# A nanobody against GTP cyclohydrolase 1

The nanobody covers a surface of GTP cyclohydrolase 1 formed mainly by a β-strand and the nearby C-terminal helix. CDR3 runs along the strand and also reaches the helix, where CDR1, CDR2 and framework residues join it. All structures and binding outcomes here are computed, and none comes from an experiment.

Target sequence: MENFFNQFFENIGEDKNREGLKETPKRVQELWKFLYKGYKEDPRVALKSAYFQGVCDEMIVAQNIEFYSTCEHHLLPFLGNISLGYIPKEKIVGISAIAKLIEIYSKRLQIQERLTTQITETFDEIIEPRGVIVVCEAKHLCMSMQGVQKQNAIIKTSVLRGLFKKDPKTRAEFMQLLKS

Starting nanobody: EVQLVESGGGVVQPGGSLRLSCAASGFTYTPPIDYWYRQAAGIERELIASIFSGGSKLYVDSVKGRFTISRDNSENTMYLQMNSLRAEDTGLYYCARKVVRERGNIKILNSSLEYWGQGTLVTVSS

Here is the predicted structure of the unmutated complex.
């Protein structure tokens, strides 16, 4: 890794021996362990260990769960909020399990569409709800840092399964809960 | 005790207008979602209009442009203005309400409607 950082500093025209850069390779390597720790965790196992059996005929919405991820195209951040709604059948999860699922997938090299899909599909597979919907809203620093045309753009992605796909009333109720 | 009470039904000629009211009482502060349903003879209740806590409105195609849902939060009253009435609009009209429960980042909404009124009859005939 030290040769990687030396080559990087030289390629961009920096002085690799400058005092402000002496600890940078070490700090970046520790940061990468945190930012990409989602590759070392299995989201299915995390959910399987965190649900319980329960009877519920309610829509449950975990909203505005903050996330930080890395765009695989340029290795620049994208960040924002993920909201998840579901209607349980026999399995109920707490907010900490939903937050952990989001963390595992977001702490990887990603694209926003894949991140949204992976969260939804894993939740649908393991929890087996009557329906699930995931909405992701994010800013992409690659848009800001590469040009001025999209500096404040917010990109929204959503994925729906079950009742949220089949029933417009259920979908509208969820969307209204996000606005309030 | 929570209660919804409809009023304003009656007999009207085709092309006429009626205004239905739904008075809500006994509710504490919660963000409601309010609905109008109708039921013609021999048919299941059908949703016709919804109004959300933020004021957004949805209508089914059969009433769009003719019916208007509204709510007066200061009077705890919801309304349905029905214009250009047709014989097919004859039926028993119900108001209904869901309430949202919140705890931090979690919101919970019942899958079925929690509160219903008794209904008010609208008859459109010559």

Numbering is sequential along each chain, with no antibody scheme. Mutations always belong to the binder, and each candidate is compared with the parent, the best design so far.

## The strand and the helix beside it

What does S111->L do in CDR3?

Prediction: The mutation is computed to be favorable and is kept. Serine offers only a backbone hydrogen bond to target D57. Leucine retains it and settles against target D57, E58, M59 and I87, probably burying nonpolar surface. Binder S56 loses a hydrogen bond to target Q176.

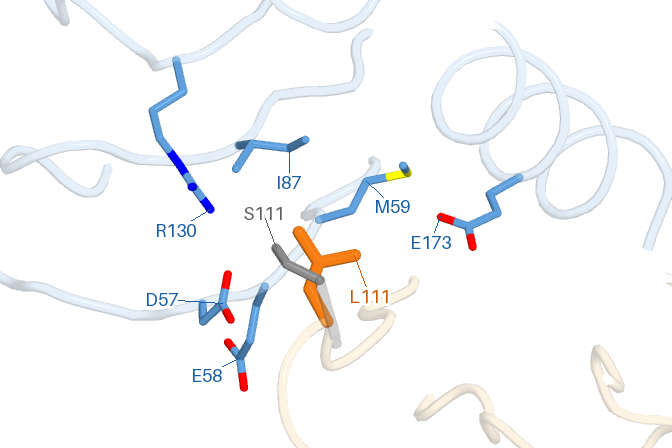
S111->L near target D57, E58, M59 and I87, with the old side chain gray, the new one orange and target residues blue. In every panel, a dashed line is a polar contact in that particular model; some don't hold up in repeat predictions, and the text doesn't count them.

How does K98->E + N105->H fare in CDR3?

Prediction: This candidate is a far poorer predicted binder, so the parent stays. In the parent, K98 forms a salt bridge with target E173, though close to target K169, and N105 hydrogen-bonds to target Q63 and N64. The candidate cannot be placed reliably. Repulsion from E173 is plausible, but neither mutation is tested alone.

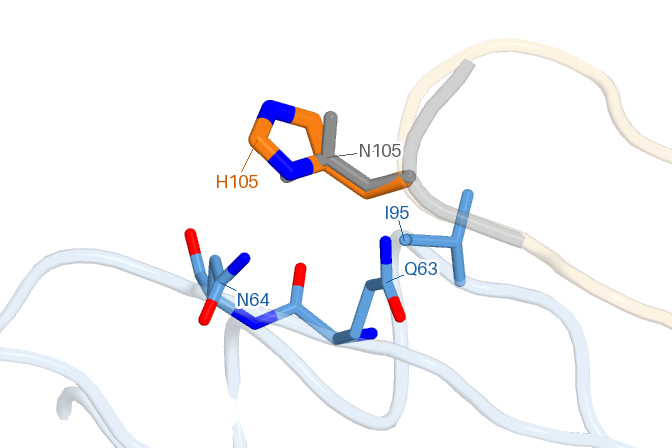
N105->H near target Q63, N64 and I95.

What follows from S53->H in CDR2?

Prediction: The change is computed to be neutral and is left out. Serine has no lasting target contact, whereas histidine touches target S180, and binder S56 regains its bond to target Q176. These additions bring no evident benefit.

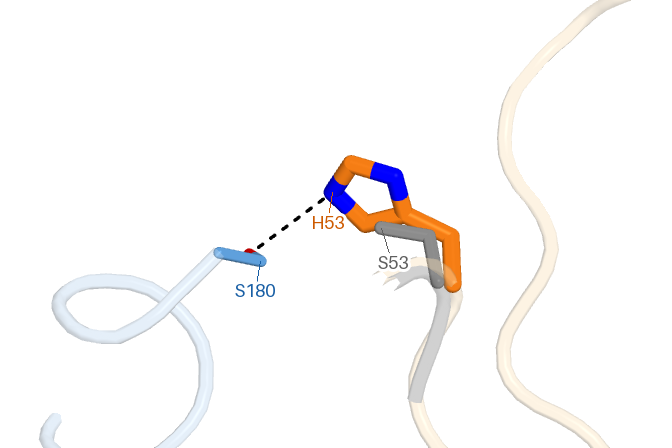
S53->H near target S180, with the old binder overlaid on the new pose.

How does CDR3 respond to I106->W + K107->Q?

Prediction: The pair is computed to be strongly unfavorable and is dropped. The parent's I106 rests on target A62 and I95. Its K107 links strand and helix, hydrogen-bonding to target V61, Q63, L177 and S180. No dependable binding arrangement emerges for the candidate. Tryptophan's bulk, the loss of lysine's reach and charge, or both could be responsible.

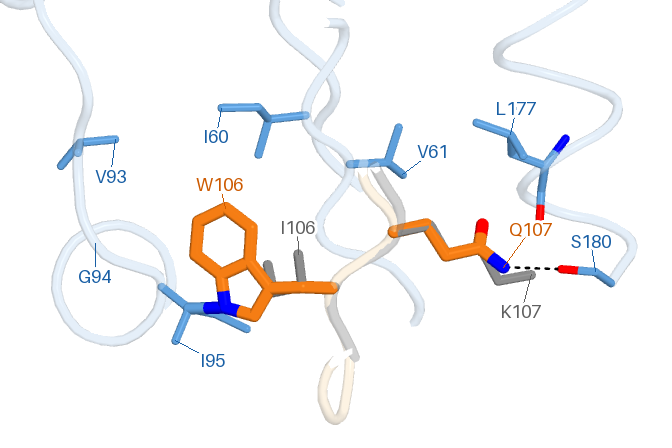
I106->W + K107->Q near target V61, I95, L177 and S180.

What is the effect of L111->G in CDR3?

Prediction: Glycine gives a poorer predicted binder, and leucine stays. The backbone bond to target D57 survives, but packing against target D57, E58, M59 and I87 disappears. Together with the serine comparison, this suggests that the site rewards a substantial nonpolar side chain.

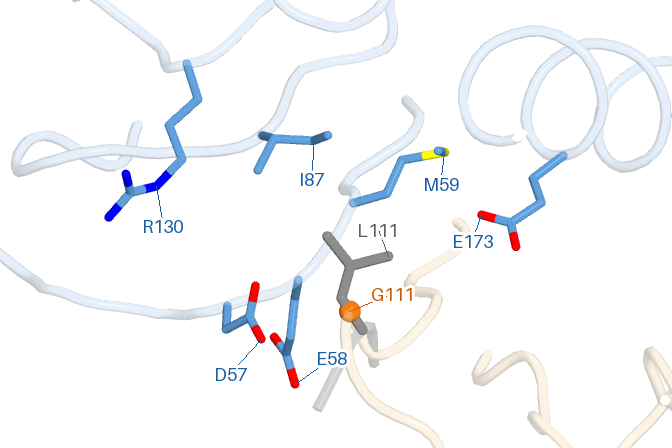
L111->G near target D57, E58, M59 and I87.

## The helix face and the strand's entrance

What happens with F52->N in CDR2?

Prediction: The candidate is a far better predicted binder and becomes the parent. Phenylalanine lies against target E173 and Q176. Asparagine hydrogen-bonds to both the backbone and side chain of Q176 and touches target S180, so a compact amide may better suit this polar helix end. Binder S56 and I108 also gain contact with target K179 and I60, respectively.

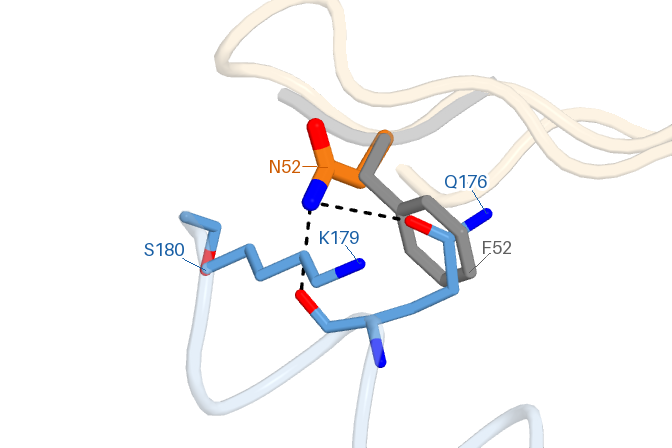
F52->N near target Q176, K179 and S180, with the old binder overlaid on the new pose.

How does S112->H fare in CDR3?

Prediction: It is computed to be highly unfavorable, so serine remains. Both residues touch target D57, but with histidine the hydrogen bond from the binder's backbone to D57 is lost. The ring may fit awkwardly, although this alone hardly explains so large an effect.

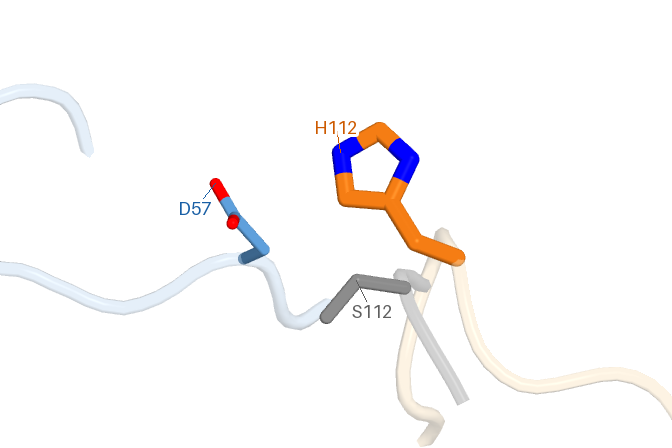
S112->H beside target D57.

What does L58->Y do in CDR2?

Prediction: Tyrosine makes a better predicted binder and is carried forward. Leucine contacts target A172 and Q176, while tyrosine covers target P168 and A172, nonpolar side chains that plausibly suit a flat ring. Binder I33 and L47 gain contact with target Q176 and K169, respectively. The losses include hydrogen bonds from binder N52 to the target Q176 side chain and from binder K107 to target Q63.

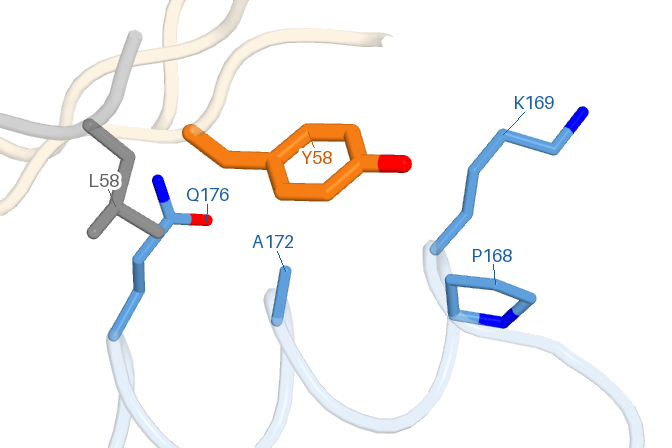
L58->Y near target P168, K169, A172 and Q176.

## CDR1 and the interface rim

What comes of P31->L + P32->F in CDR1?

Prediction: Together they are computed to be favorable, and both join the parent. Neither position holds a steady target contact before or after. Neighboring binder I33 gains contact with target E173, while binder S112 loses its bond to target D57. Replacing the prolines may let the loop settle differently, but neither mutation can be credited alone.

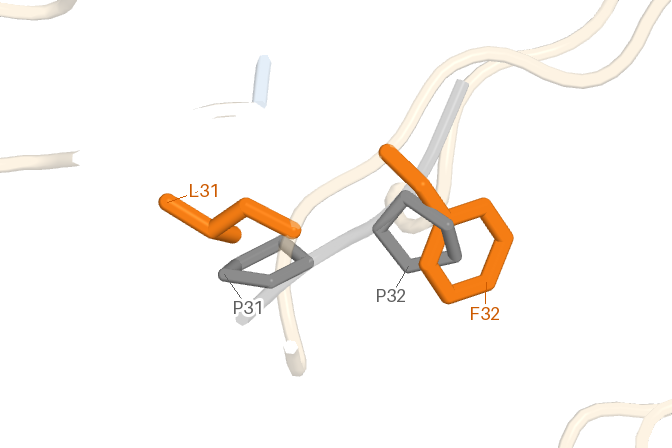
P31->L + P32->F, with no target residue near enough to draw.

How does N52->R + S112->T, in CDR2 and CDR3, compare?

Prediction: The result is a poorer predicted binder and is set aside. Arginine keeps asparagine's bond to the backbone of target Q176 and adds bonds to target K179 and S180. Threonine hydrogen-bonds to target D57, which serine only touches. However, binder S56 loses contact with K179, and binder K107 loses its bond to the S180 backbone. Arginine may displace these neighbors, though threonine's share is unknown.

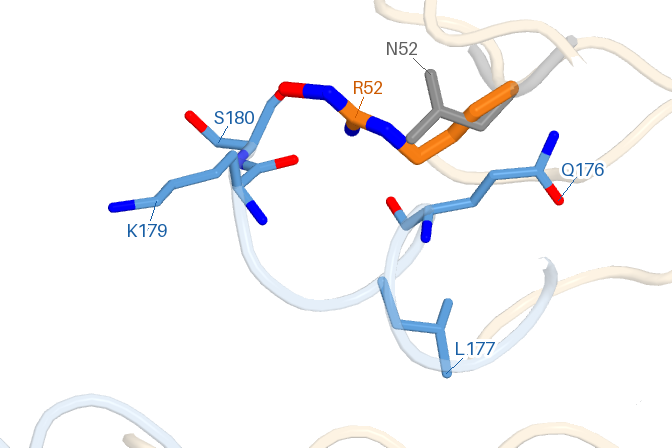
N52->R near target Q176, L177, K179 and S180.

What is the effect of K57->S in CDR2?

Prediction: Predicted binding is essentially unchanged, and lysine is retained. Either residue only grazes target Q176, which may explain the indifference. Binder I33 and L109 pick up contact with target L177 to no clear advantage.

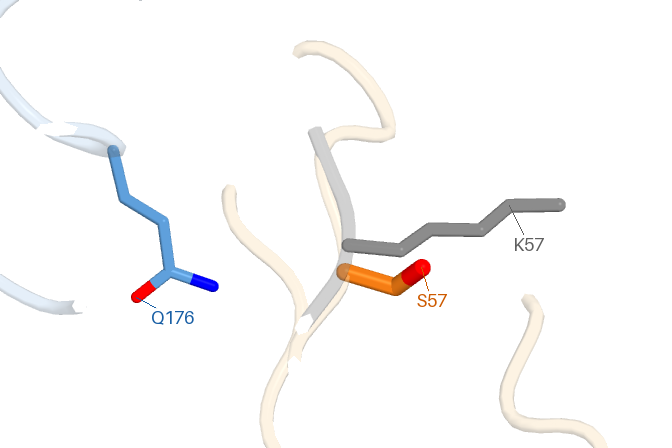
K57->S near target Q176.

## Along the strand pairing

What happens with S56->R + I108->P, in CDR2 and CDR3?

Prediction: This combination is computed to be very unfavorable and is discarded. The parent's S56 bonds through its backbone to target Q176 and touches target K179, while its I108 lies against target E58. The candidate's placement is uncertain. Proline could distort the paired strand, or arginine could crowd the helix, and the two effects cannot be separated.

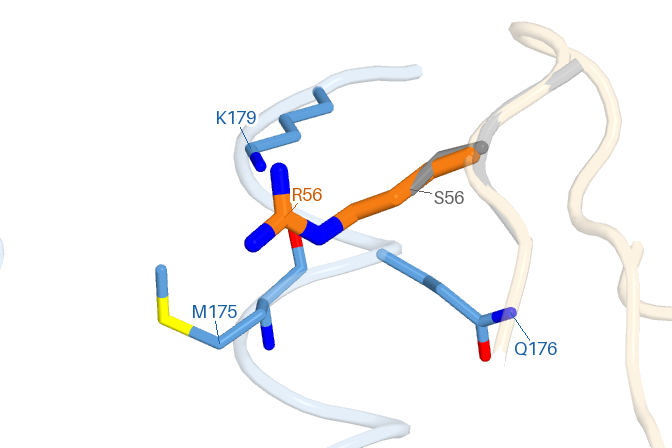
S56->R near target M175, Q176 and K179, with the candidate overlaid on the parent's pose.

How does CDR3 respond to L109->H?

Prediction: A much poorer predicted binder results, so leucine stays. Histidine preserves the backbone bond to target M59 and contact with target E173, and adds packing against target M59 and L177. Yet binder I33, K107 and S112 each lose an interaction. A polar ring is probably costly to bury between methionine and leucine, even when it touches more of the target.

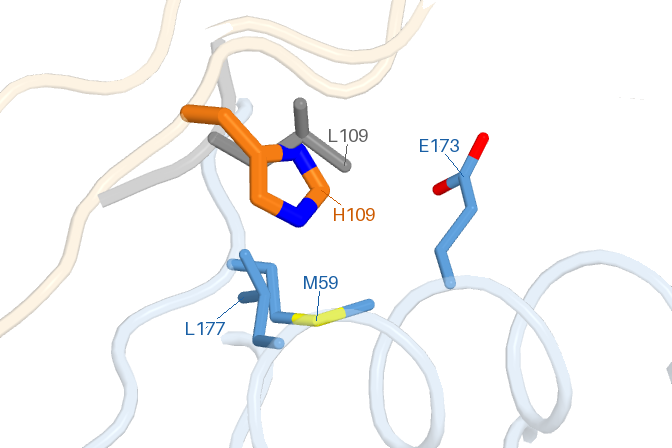
L109->H near target M59, E173 and L177.

What follows from L109->F + L111->A in CDR3?

Prediction: The pair is computed to be strongly unfavorable and is not adopted. Both backbone bonds persist. Phenylalanine adds packing against target M59 and L177, while alanine still touches target D57 and E58 but no longer reaches target I87. Earlier candidates make both mutations suspect: a ring may fit badly at binder position 109, and a short side chain may leave space unfilled at 111.

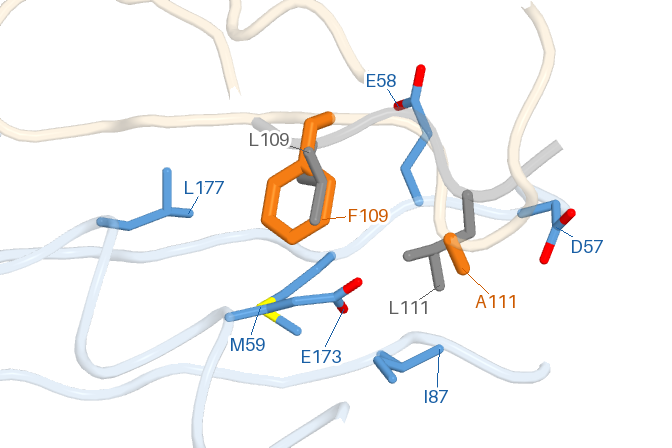
L109->F + L111->A near target D57, E58, M59, I87, E173 and L177.

## CDR2 against the helix

What does Y58->T do?

Prediction: Threonine yields a poorer predicted binder, and tyrosine remains. Tyrosine rests on target A172 in this parent, whereas threonine merely brushes target Q176. Binder N52 and S56 gain hydrogen bonds to Q176, and binder S112 to target D57, but these apparently cannot replace the lost packing.

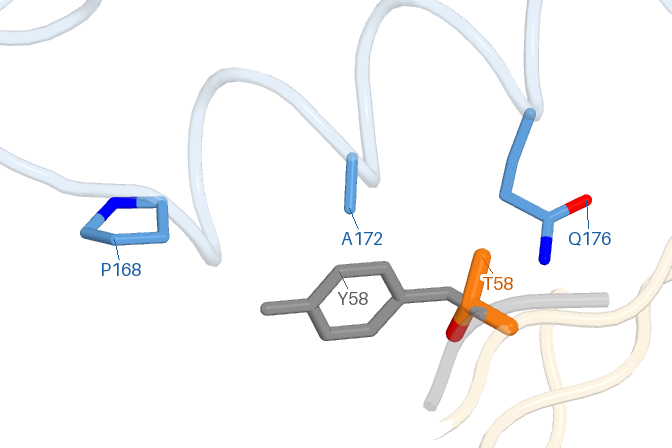
Y58->T near target P168, A172 and Q176.

How does S50->Y fare?

Prediction: The mutation is computed to be highly unfavorable, leaving serine in place. Serine hydrogen-bonds to target Q176 through both backbone and side chain. Tyrosine instead bonds to the backbone of target K169 and E173 and presses against target A172, E173 and Q176. Binder I33 loses contact with Q176, and binder S56 with target K179, suggesting that the added bulk disturbs the fit along the helix.

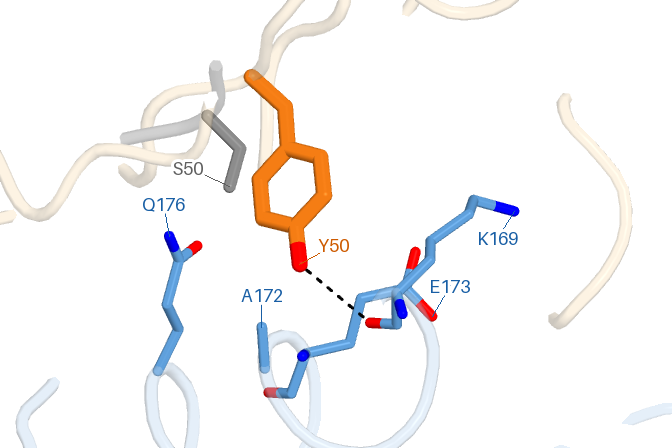
S50->Y near target K169, A172, E173 and Q176.

## The whole interface

The best design carries P31->L + P32->F + F52->N + L58->Y + S111->L. It is a far better predicted binder than the start, with a confidently modelled interface.

Final nanobody: EVQLVESGGGVVQPGGSLRLSCAASGFTYTLFIDYWYRQAAGIERELIASINSGGSKYYVDSVKGRFTISRDNSENTMYLQMNSLRAEDTGLYYCARKVVRERGNIKILNLSLEYWGQGTLVTVSS

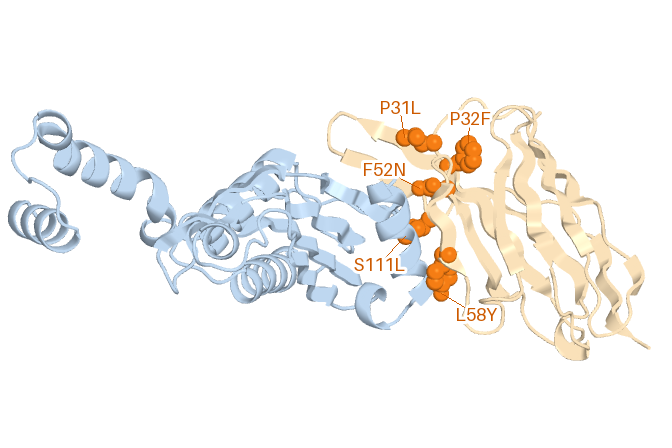
The final complex, with the target pale blue, the binder pale orange and side chains that differ from the start as orange spheres.

Along the strand, the predictions favor backbone pairing of binder N105, K107, L109 and L111 with target Q63, V61, M59 and D57. Leucine is preferred at both 109 and 111. Binder K98 and R101 supply salt bridges to target E173 and E58, and binder I106 supplies nonpolar packing, though their individual worth is untested.

Along the helix, the predictions favor small polar residues at binder positions 50 and 52 to hydrogen-bond with target Q176, and tyrosine at 58 to cover target A172. They also favor leucine and phenylalanine together at 31 and 32, probably for an indirect reason.

They disfavor the rings tried at binder positions 50, 52, 109 and 112, and short side chains at 58 and 111. Charge reversal at 98, tryptophan at 106, glutamine at 107 and proline at 108 also merit caution, although each appears only in a paired mutation.